# Fitting a minibinder to a PqqD family protein

An exposed strand edge offers a binder backbone hydrogen bonds, but little to tell one partner from another. Recognition also requires side chains that cover oily patches without stranding nearby charges. That is the problem on this PqqD family protein from the Terrabacteria group, where the site spans strands and adjoining helices. All structures and outcomes here are computed predictions, untested by experiment.

Target: MVSMRVSLPADVLVRRLKTESVLLSLRSEQYFGLDAVGTRMWEVLTTSESVEAACTLLLGEYDVEAAVLRQDALNLIAELVRHGLLETSDE

Starting binder, 93 residues: KKKKYSRGSRYRLFDLDSYELYPKDIEIAHFEEILEILLEMIIEALKETTDPELKEKLAKIKEKVLKKMKKVFGFRGRKFKRFIRRLLKRFFR

Each variant is built on the best design so far and compared with it. Edited residues belong to the binder, and the residues they touch belong to the target.

## 1. Phe14, His30 and Met41

The edits are Phe14 to Asp, His30 to Ile and Met41 to Ile. Phe14 pairs its backbone with target Gly33, His30 hydrogen-bonds to Glu20, and Met41 lies against target Leu13, Val14, Arg15 and Val22.

The variant ranks far lower. Asp14 pairs with Tyr31 instead, Ile30 only grazes Glu20, and Ile41 loses Val14 and Val22. Altered strand pairing and thinner packing may both contribute.

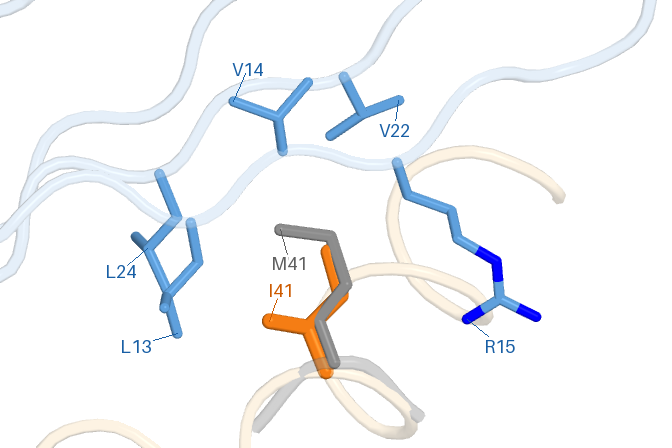
Met41 to Ile near target Leu13, Val14, Arg15 and Val22, with the old side chain gray, the new one orange and the target blue. Each close-up shows one of several predicted models, with close polar atoms joined by dashes; the text follows the consensus of the predictions, so the two can differ.

## 2. Ser9, Arg10 and Asp17

This variant changes Ser9 to Asp, Arg10 to Asn and Asp17 to Phe. Ser9 brushes target Val37, Arg10 forms a salt bridge with Asp72, and Asp17 hydrogen-bonds to Tyr31.

It ranks worse. Asn10 bonds to Asp35's backbone and Phe17 rests on Glu29, perhaps poor substitutes for the original polar contacts.

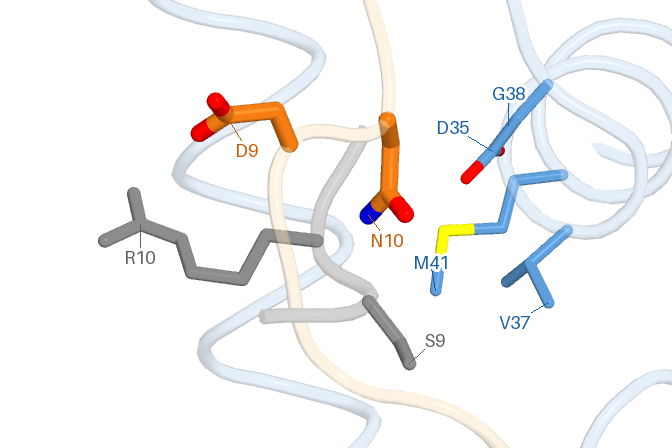
Arg10 to Asn and Ser9 to Asp near target Asp35, Val37 and Gly38.

## 3. Leu13 and Met41

Here the edits are Leu13 to Pro and Met41 to Ile. The binder's Leu13 nestles among target Phe32, Leu34, Glu79 and Leu80, while Met41 covers the target's strands.

The pair is computed to be strongly unfavorable. Pro13 keeps only Phe32, and Ile41 again loses two partners. Proline also lacks a backbone NH, which generally suits strands poorly.

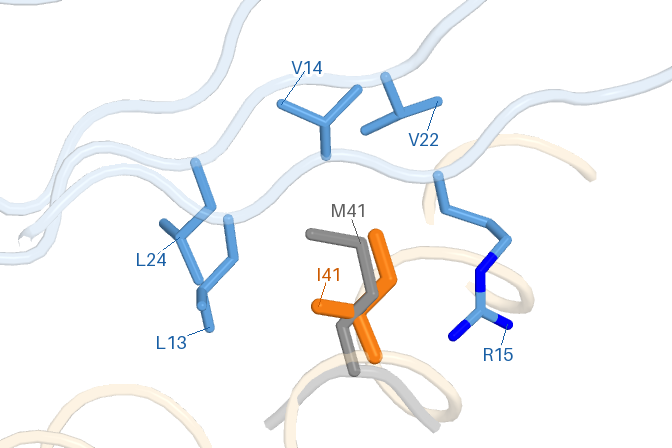
Met41 to Ile beside target Leu13, Arg15 and Val22.

## 4. Lys4, Arg12 and Asp15

Lys4 to Leu accompanies Arg12 to Leu and Asp15 to Gln. Lys4 skims target Tyr62, Arg12 makes backbone bonds and a salt bridge with Asp35, and Asp15 touches Phe32.

The predicted effect is neutral. Leu12 pairs with Gly33 and Gln15 hydrogen-bonds to Gln30, so the salt bridge seems replaceable. Binder Tyr11 also loses target Val37, Met41 and Asp72, suggesting that this loss alone need not lower a ranking.

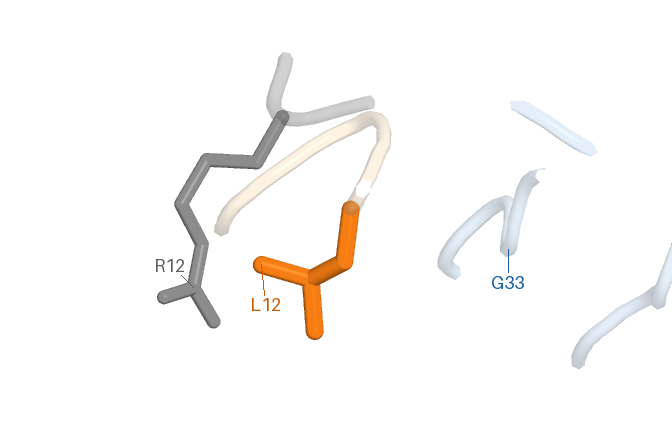
Arg12 to Leu beside target Gly33.

## 5. Lys3, Phe14 and Leu38

The edits are Lys3 to Leu, Phe14 to Val and Leu38 to Tyr. Lys3 bonds to the backbone of target Glu61 and Asp63, Phe14 pairs with Gly33, and Leu38 contacts Val22, Leu24 and Tyr31.

By the model, this variant is much less likely to bind. Tyr38 adds hydrogen bonds to the target backbone, but Val14 switches to Tyr31 and the binder shifts. The larger ring may be hard to accommodate.

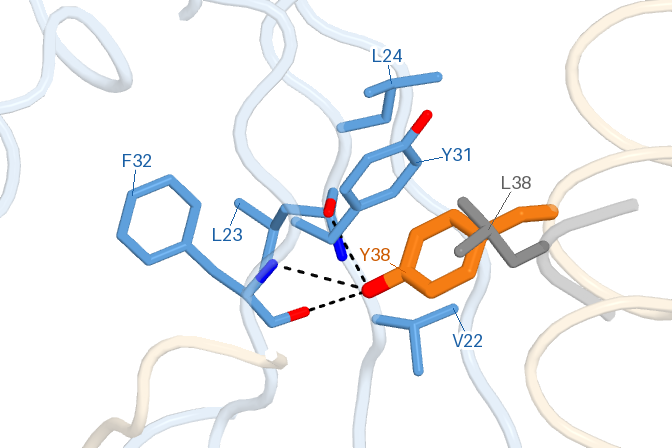
Leu38 to Tyr among target Val22, Leu24, Tyr31 and Phe32.

## 6. Lys3 and Ser9

Lys3 to Leu now comes with Ser9 to Asp. The old residues contact the loop around target Tyr62 and, faintly, Val37.

The ranking is essentially unchanged. Leu3 keeps both backbone bonds, which need no particular side chain, and Asp9 remains peripheral. The earlier declines involving these edits probably arose from their companions.

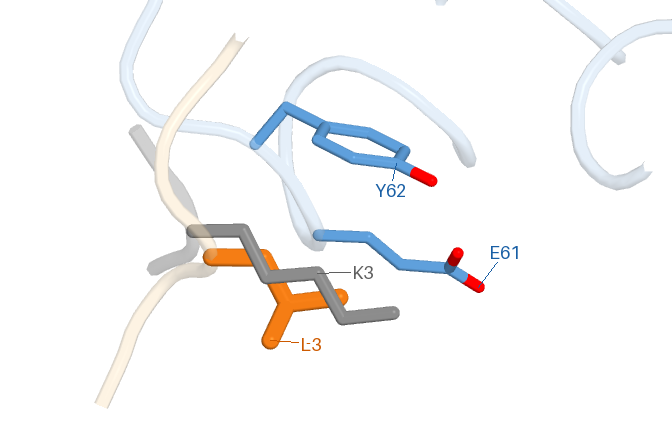
Lys3 to Leu beside target Glu61 and Tyr62.

## 7. Arg10 and Arg12

Arg10 to Ser and Arg12 to Ala replace the partners of target Asp72 and Asp35.

The change is predicted to be deleterious. Both salt bridges vanish, and Ala12 pairs with Gly33. Since variant 4 tolerates losing Arg12, Arg10 is the likelier cause, though the two losses may add up.

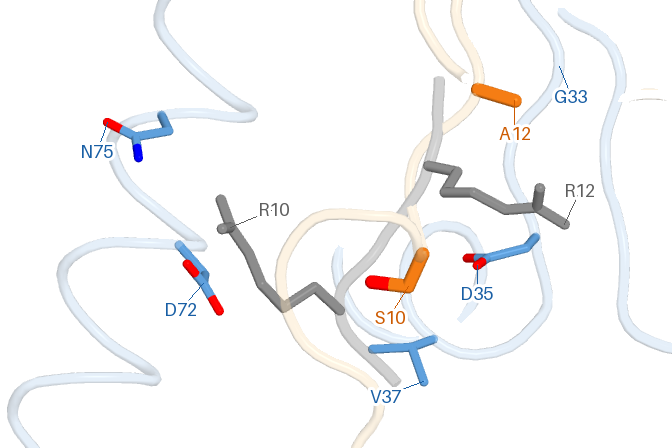
Arg12 to Ala and Arg10 to Ser near target Gly33, Asp35 and Asp72.

## 8. Lys4, Tyr11 and Met41

This variant takes Lys4 to Glu, Tyr11 to Phe and Met41 to Phe. Lys4 is peripheral and Met41 covers the strands. Tyr11 lies against the target's helices, hydrogen-bonding to Glu79 and the Leu76 backbone.

It ranks far worse. Phe11, lacking a hydroxyl, moves toward Phe32, Leu80 and His83, while Phe41 loses Val14 and Val22. Neither ring seems to reproduce the original fit.

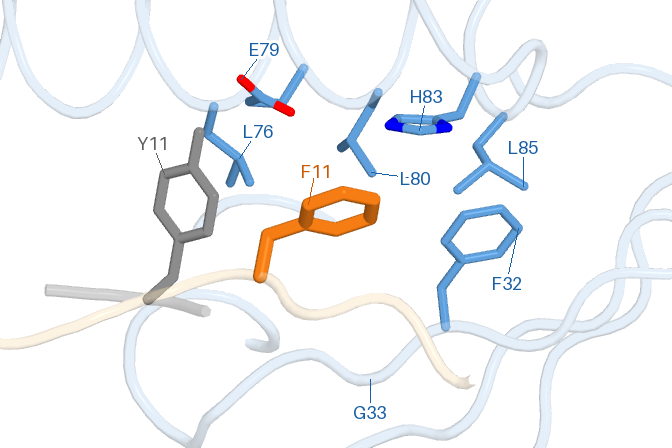
Tyr11 to Phe near target Phe32, Glu79, Leu80 and His83.

## 9. Tyr11, Leu13 and Glu33

The edits are Tyr11 to Asp, Leu13 to Met and Glu33 to Trp. Tyr11 contacts the target's helices, Leu13 occupies the Phe32 pocket, and Glu33 grazes Leu17 and Lys18.

The result ranks lower. Met13 retains the pocket contacts and Trp33 settles on Leu17, but Asp11 makes almost no contact. Replacing a ring with a negative charge near acidic residues is a plausible cost.

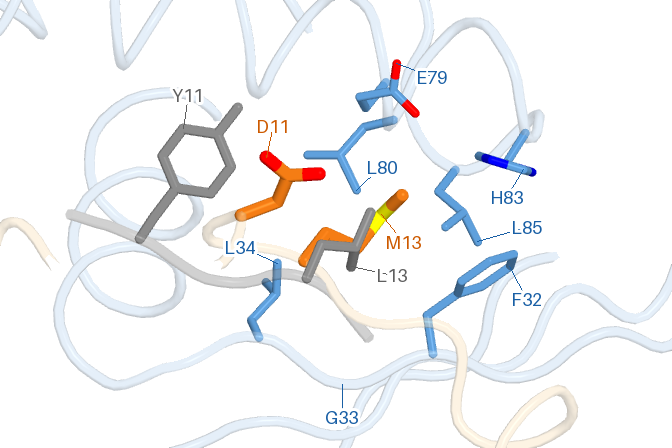
Leu13 to Met and Tyr11 to Asp near target Phe32, Leu34 and Glu79.

## 10. Leu13, Asp17 and His30

Leu13 to Val joins Asp17 to Gly and His30 to Phe. The old residues contact the target's Phe32 pocket, Tyr31 and Glu20, respectively.

The model finds binding less likely. Val13 touches only Phe32 and His83, Gly17 has no lasting partner, and Phe30 scarcely meets Glu20. Valine may be too short for the pocket, though all three positions lose contact.

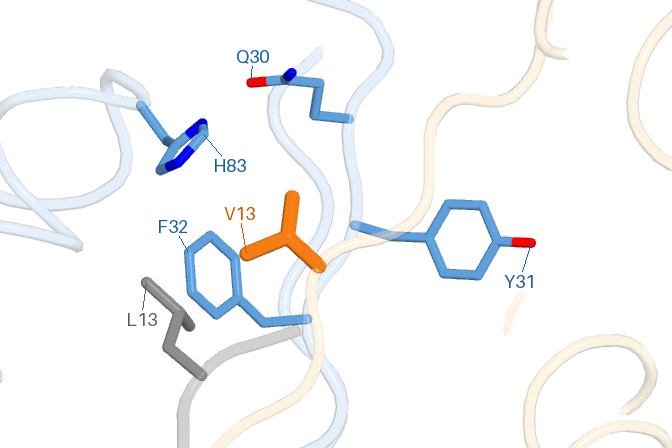
Leu13 to Val near target Phe32 and His83.

## 11. Leu13 and Phe14

Leu13 to Glu and Phe14 to Val alter neighbors that sit in the target's Phe32 pocket and pair with Gly33.

These edits are computed to be unfavorable. Glu13 hydrogen-bonds to Gln30 and His83, while Val14 pairs with Tyr31. A charge probably suits the oily pocket poorly, and the strand appears to slip.

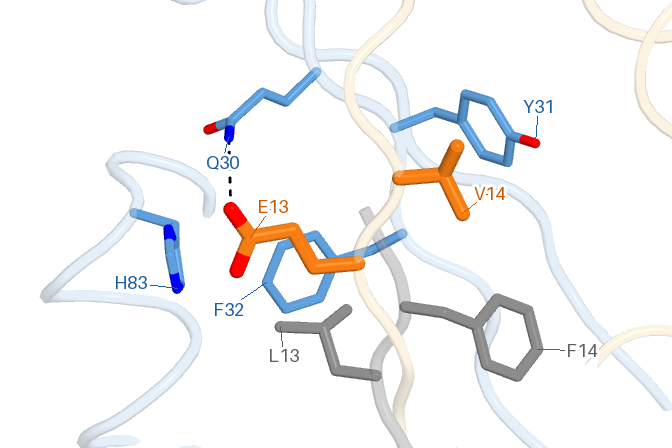
Leu13 to Glu and Phe14 to Val near target Gln30, Tyr31 and His83.

## 12. Phe14 and Ile34

The edits are Phe14 to Thr and Ile34 to Met. Phe14 pairs with and leans on target Gly33, and Ile34 touches Val22.

The variant ranks higher and becomes the best design so far. Thr14 preserves the Gly33 pairing, while Met34 reaches Glu20, Val22 and Gly33. The flexible methionine may fill space vacated by the ring, but neither edit is tested alone.

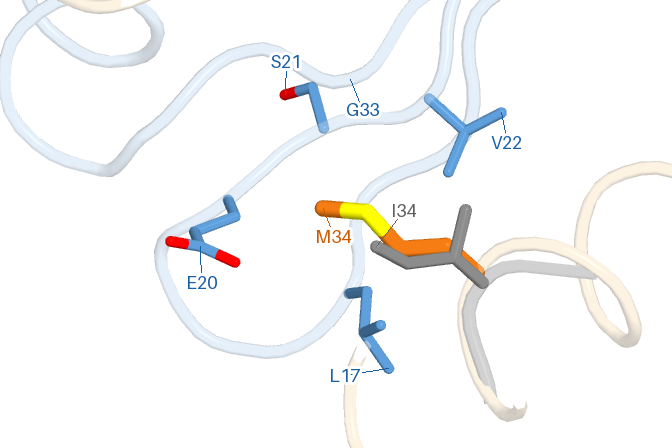
Ile34 to Met near target Glu20, Val22 and Gly33.

## 13. Lys4, Asp17 and Ile61

With Thr14 and Met34 in place, the edits are Lys4 to Ala, Asp17 to Val and Ile61 to His. Lys4 skims target Tyr62, Asp17 bonds to Tyr31, and Ile61 contacts Leu24, Glu29 and Tyr31.

This combination ranks much lower. Both Val17 and His61 lose Tyr31, and uncovering that ring may be the cost.

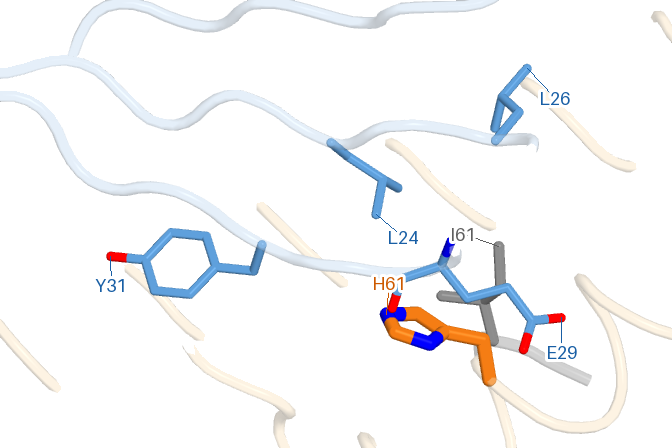
Ile61 to His near target Leu24, Glu29 and Tyr31.

## 14. Lys1, Asp15 and His30

This variant changes Lys1 to Met, Asp15 to Gly and His30 to Leu. Lys1 has no stable partner, Asp15 touches target Phe32, and His30 contacts Leu17 and hydrogen-bonds to Glu20.

The edits are predicted to be beneficial, and all three join the best design so far. Met1 stays free, Gly15 makes only faint contact, and Leu30 rests on Glu20. Binder Asp17 loses its hydrogen bond but still touches Tyr31. These contacts do not explain the gain.

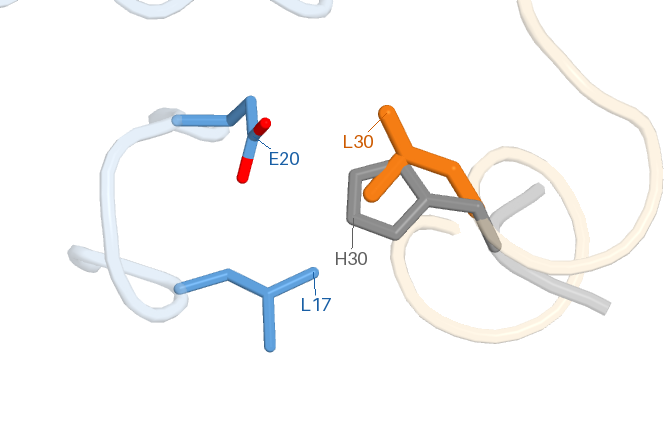
His30 to Leu beside target Leu17 and Glu20.

## 15. Asp17, Leu38 and Ile42

The edits are Asp17 to Phe, Leu38 to Val and Ile42 to Val. Asp17 touches target Tyr31, Leu38 covers Val22 and Tyr31, and Ile42 meets Leu24.

Binding becomes far less likely, by the model. Phe17 moves to Glu29, Val38 trades Val22 for Leu24, and Val42 hardly reaches Leu24. Shortening two helix side chains probably loosens the hydrophobic packing.

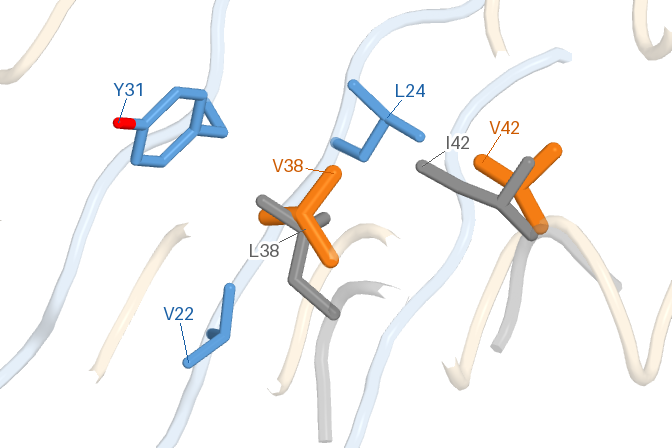
Leu38 to Val and Ile42 to Val against target Val22, Leu24 and Tyr31.

## 16. Asp17, Asp25 and Glu44

Asp17 to Phe returns with Asp25 to Ser and Glu44 to Asp. Asp17 touches target Tyr31, Asp25 has no regular partner, and Glu44 forms a salt bridge with Arg15.

The variant ranks far worse. Asp44 keeps the bridge, but Phe17 has no persistent contact and the binder shifts. Replacing Asp17 may disturb its loop, although the other edits could contribute.

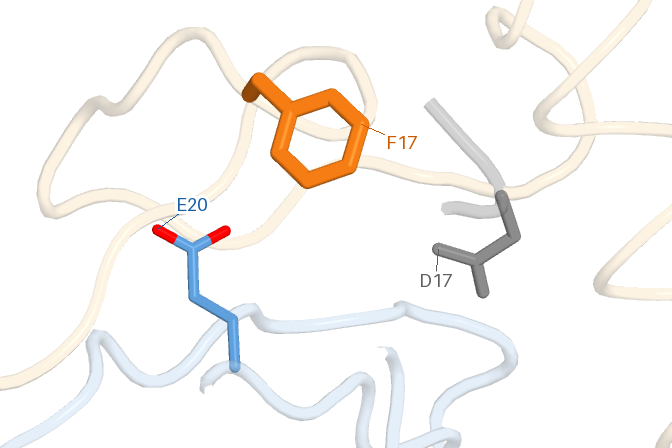
Asp17 to Phe, shown with target Glu20.

## 17. Arg10, Leu13 and Met34

The edits are Arg10 to Tyr, Leu13 to Lys and Met34 to Asp. Arg10 pairs with target Asp72, Leu13 occupies the Phe32 pocket, and Met34 spans Glu20, Val22 and Gly33.

The predicted effect is strongly deleterious. The binder shifts and the Asp72 bridge disappears. Lys13 bonds to His83 and Asp34 to Tyr31, apparently poor compensation for the lost nonpolar packing.

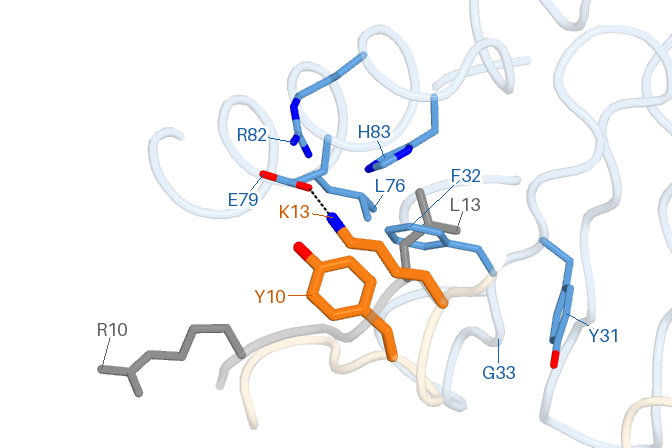
Leu13 to Lys and Arg10 to Tyr near target Phe32, Leu76 and His83.

## What this target wants

The best design overall is variant 14, which ranks above the start and has a confidently predicted interface. It carries Lys1 to Met, Phe14 to Thr, Asp15 to Gly, His30 to Leu and Ile34 to Met.

Final binder: MKKKYSRGSRYRLTGLDSYELYPKDIEIALFEEMLEILLEMIIEALKETTDPELKEKLAKIKEKVLKKMKKVFGFRGRKFKRFIRRLLKRFFR

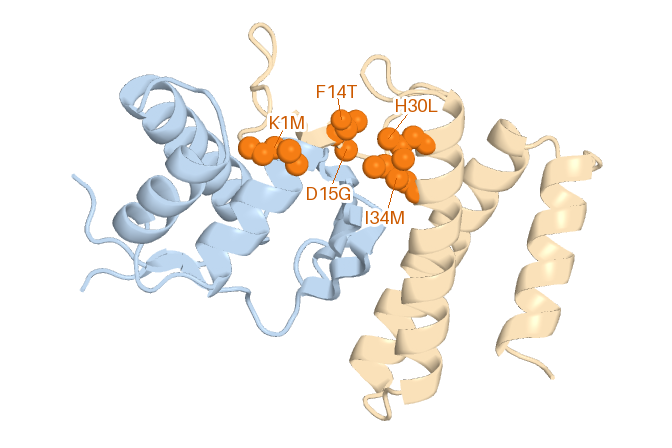
The final complex, with the target pale blue, the binder pale orange and the changed side chains as orange spheres.

The predictions favor a binder that pairs Arg12, Thr14 and Leu16 with the backbone of target Asp35, Gly33 and Tyr31. Beside this strand, they favor binder Leu13 in the Phe32 pocket, Tyr11 against the helices and positive Arg10 near target Asp72. Across the target's strands, they favor aliphatic side chains with enough reach: binder Met34, Leu38, Met41, Ile42 and Ile61. Binder positions 3, 4, 9 and 15 appear more tolerant.

Because the edits come in groups, the warnings are inferences. The predictions argue against charge, proline or a shorter side chain at binder position 13, resizing Leu38, putting branched or aromatic residues at 41, and replacing Arg10, Tyr11 or Asp17.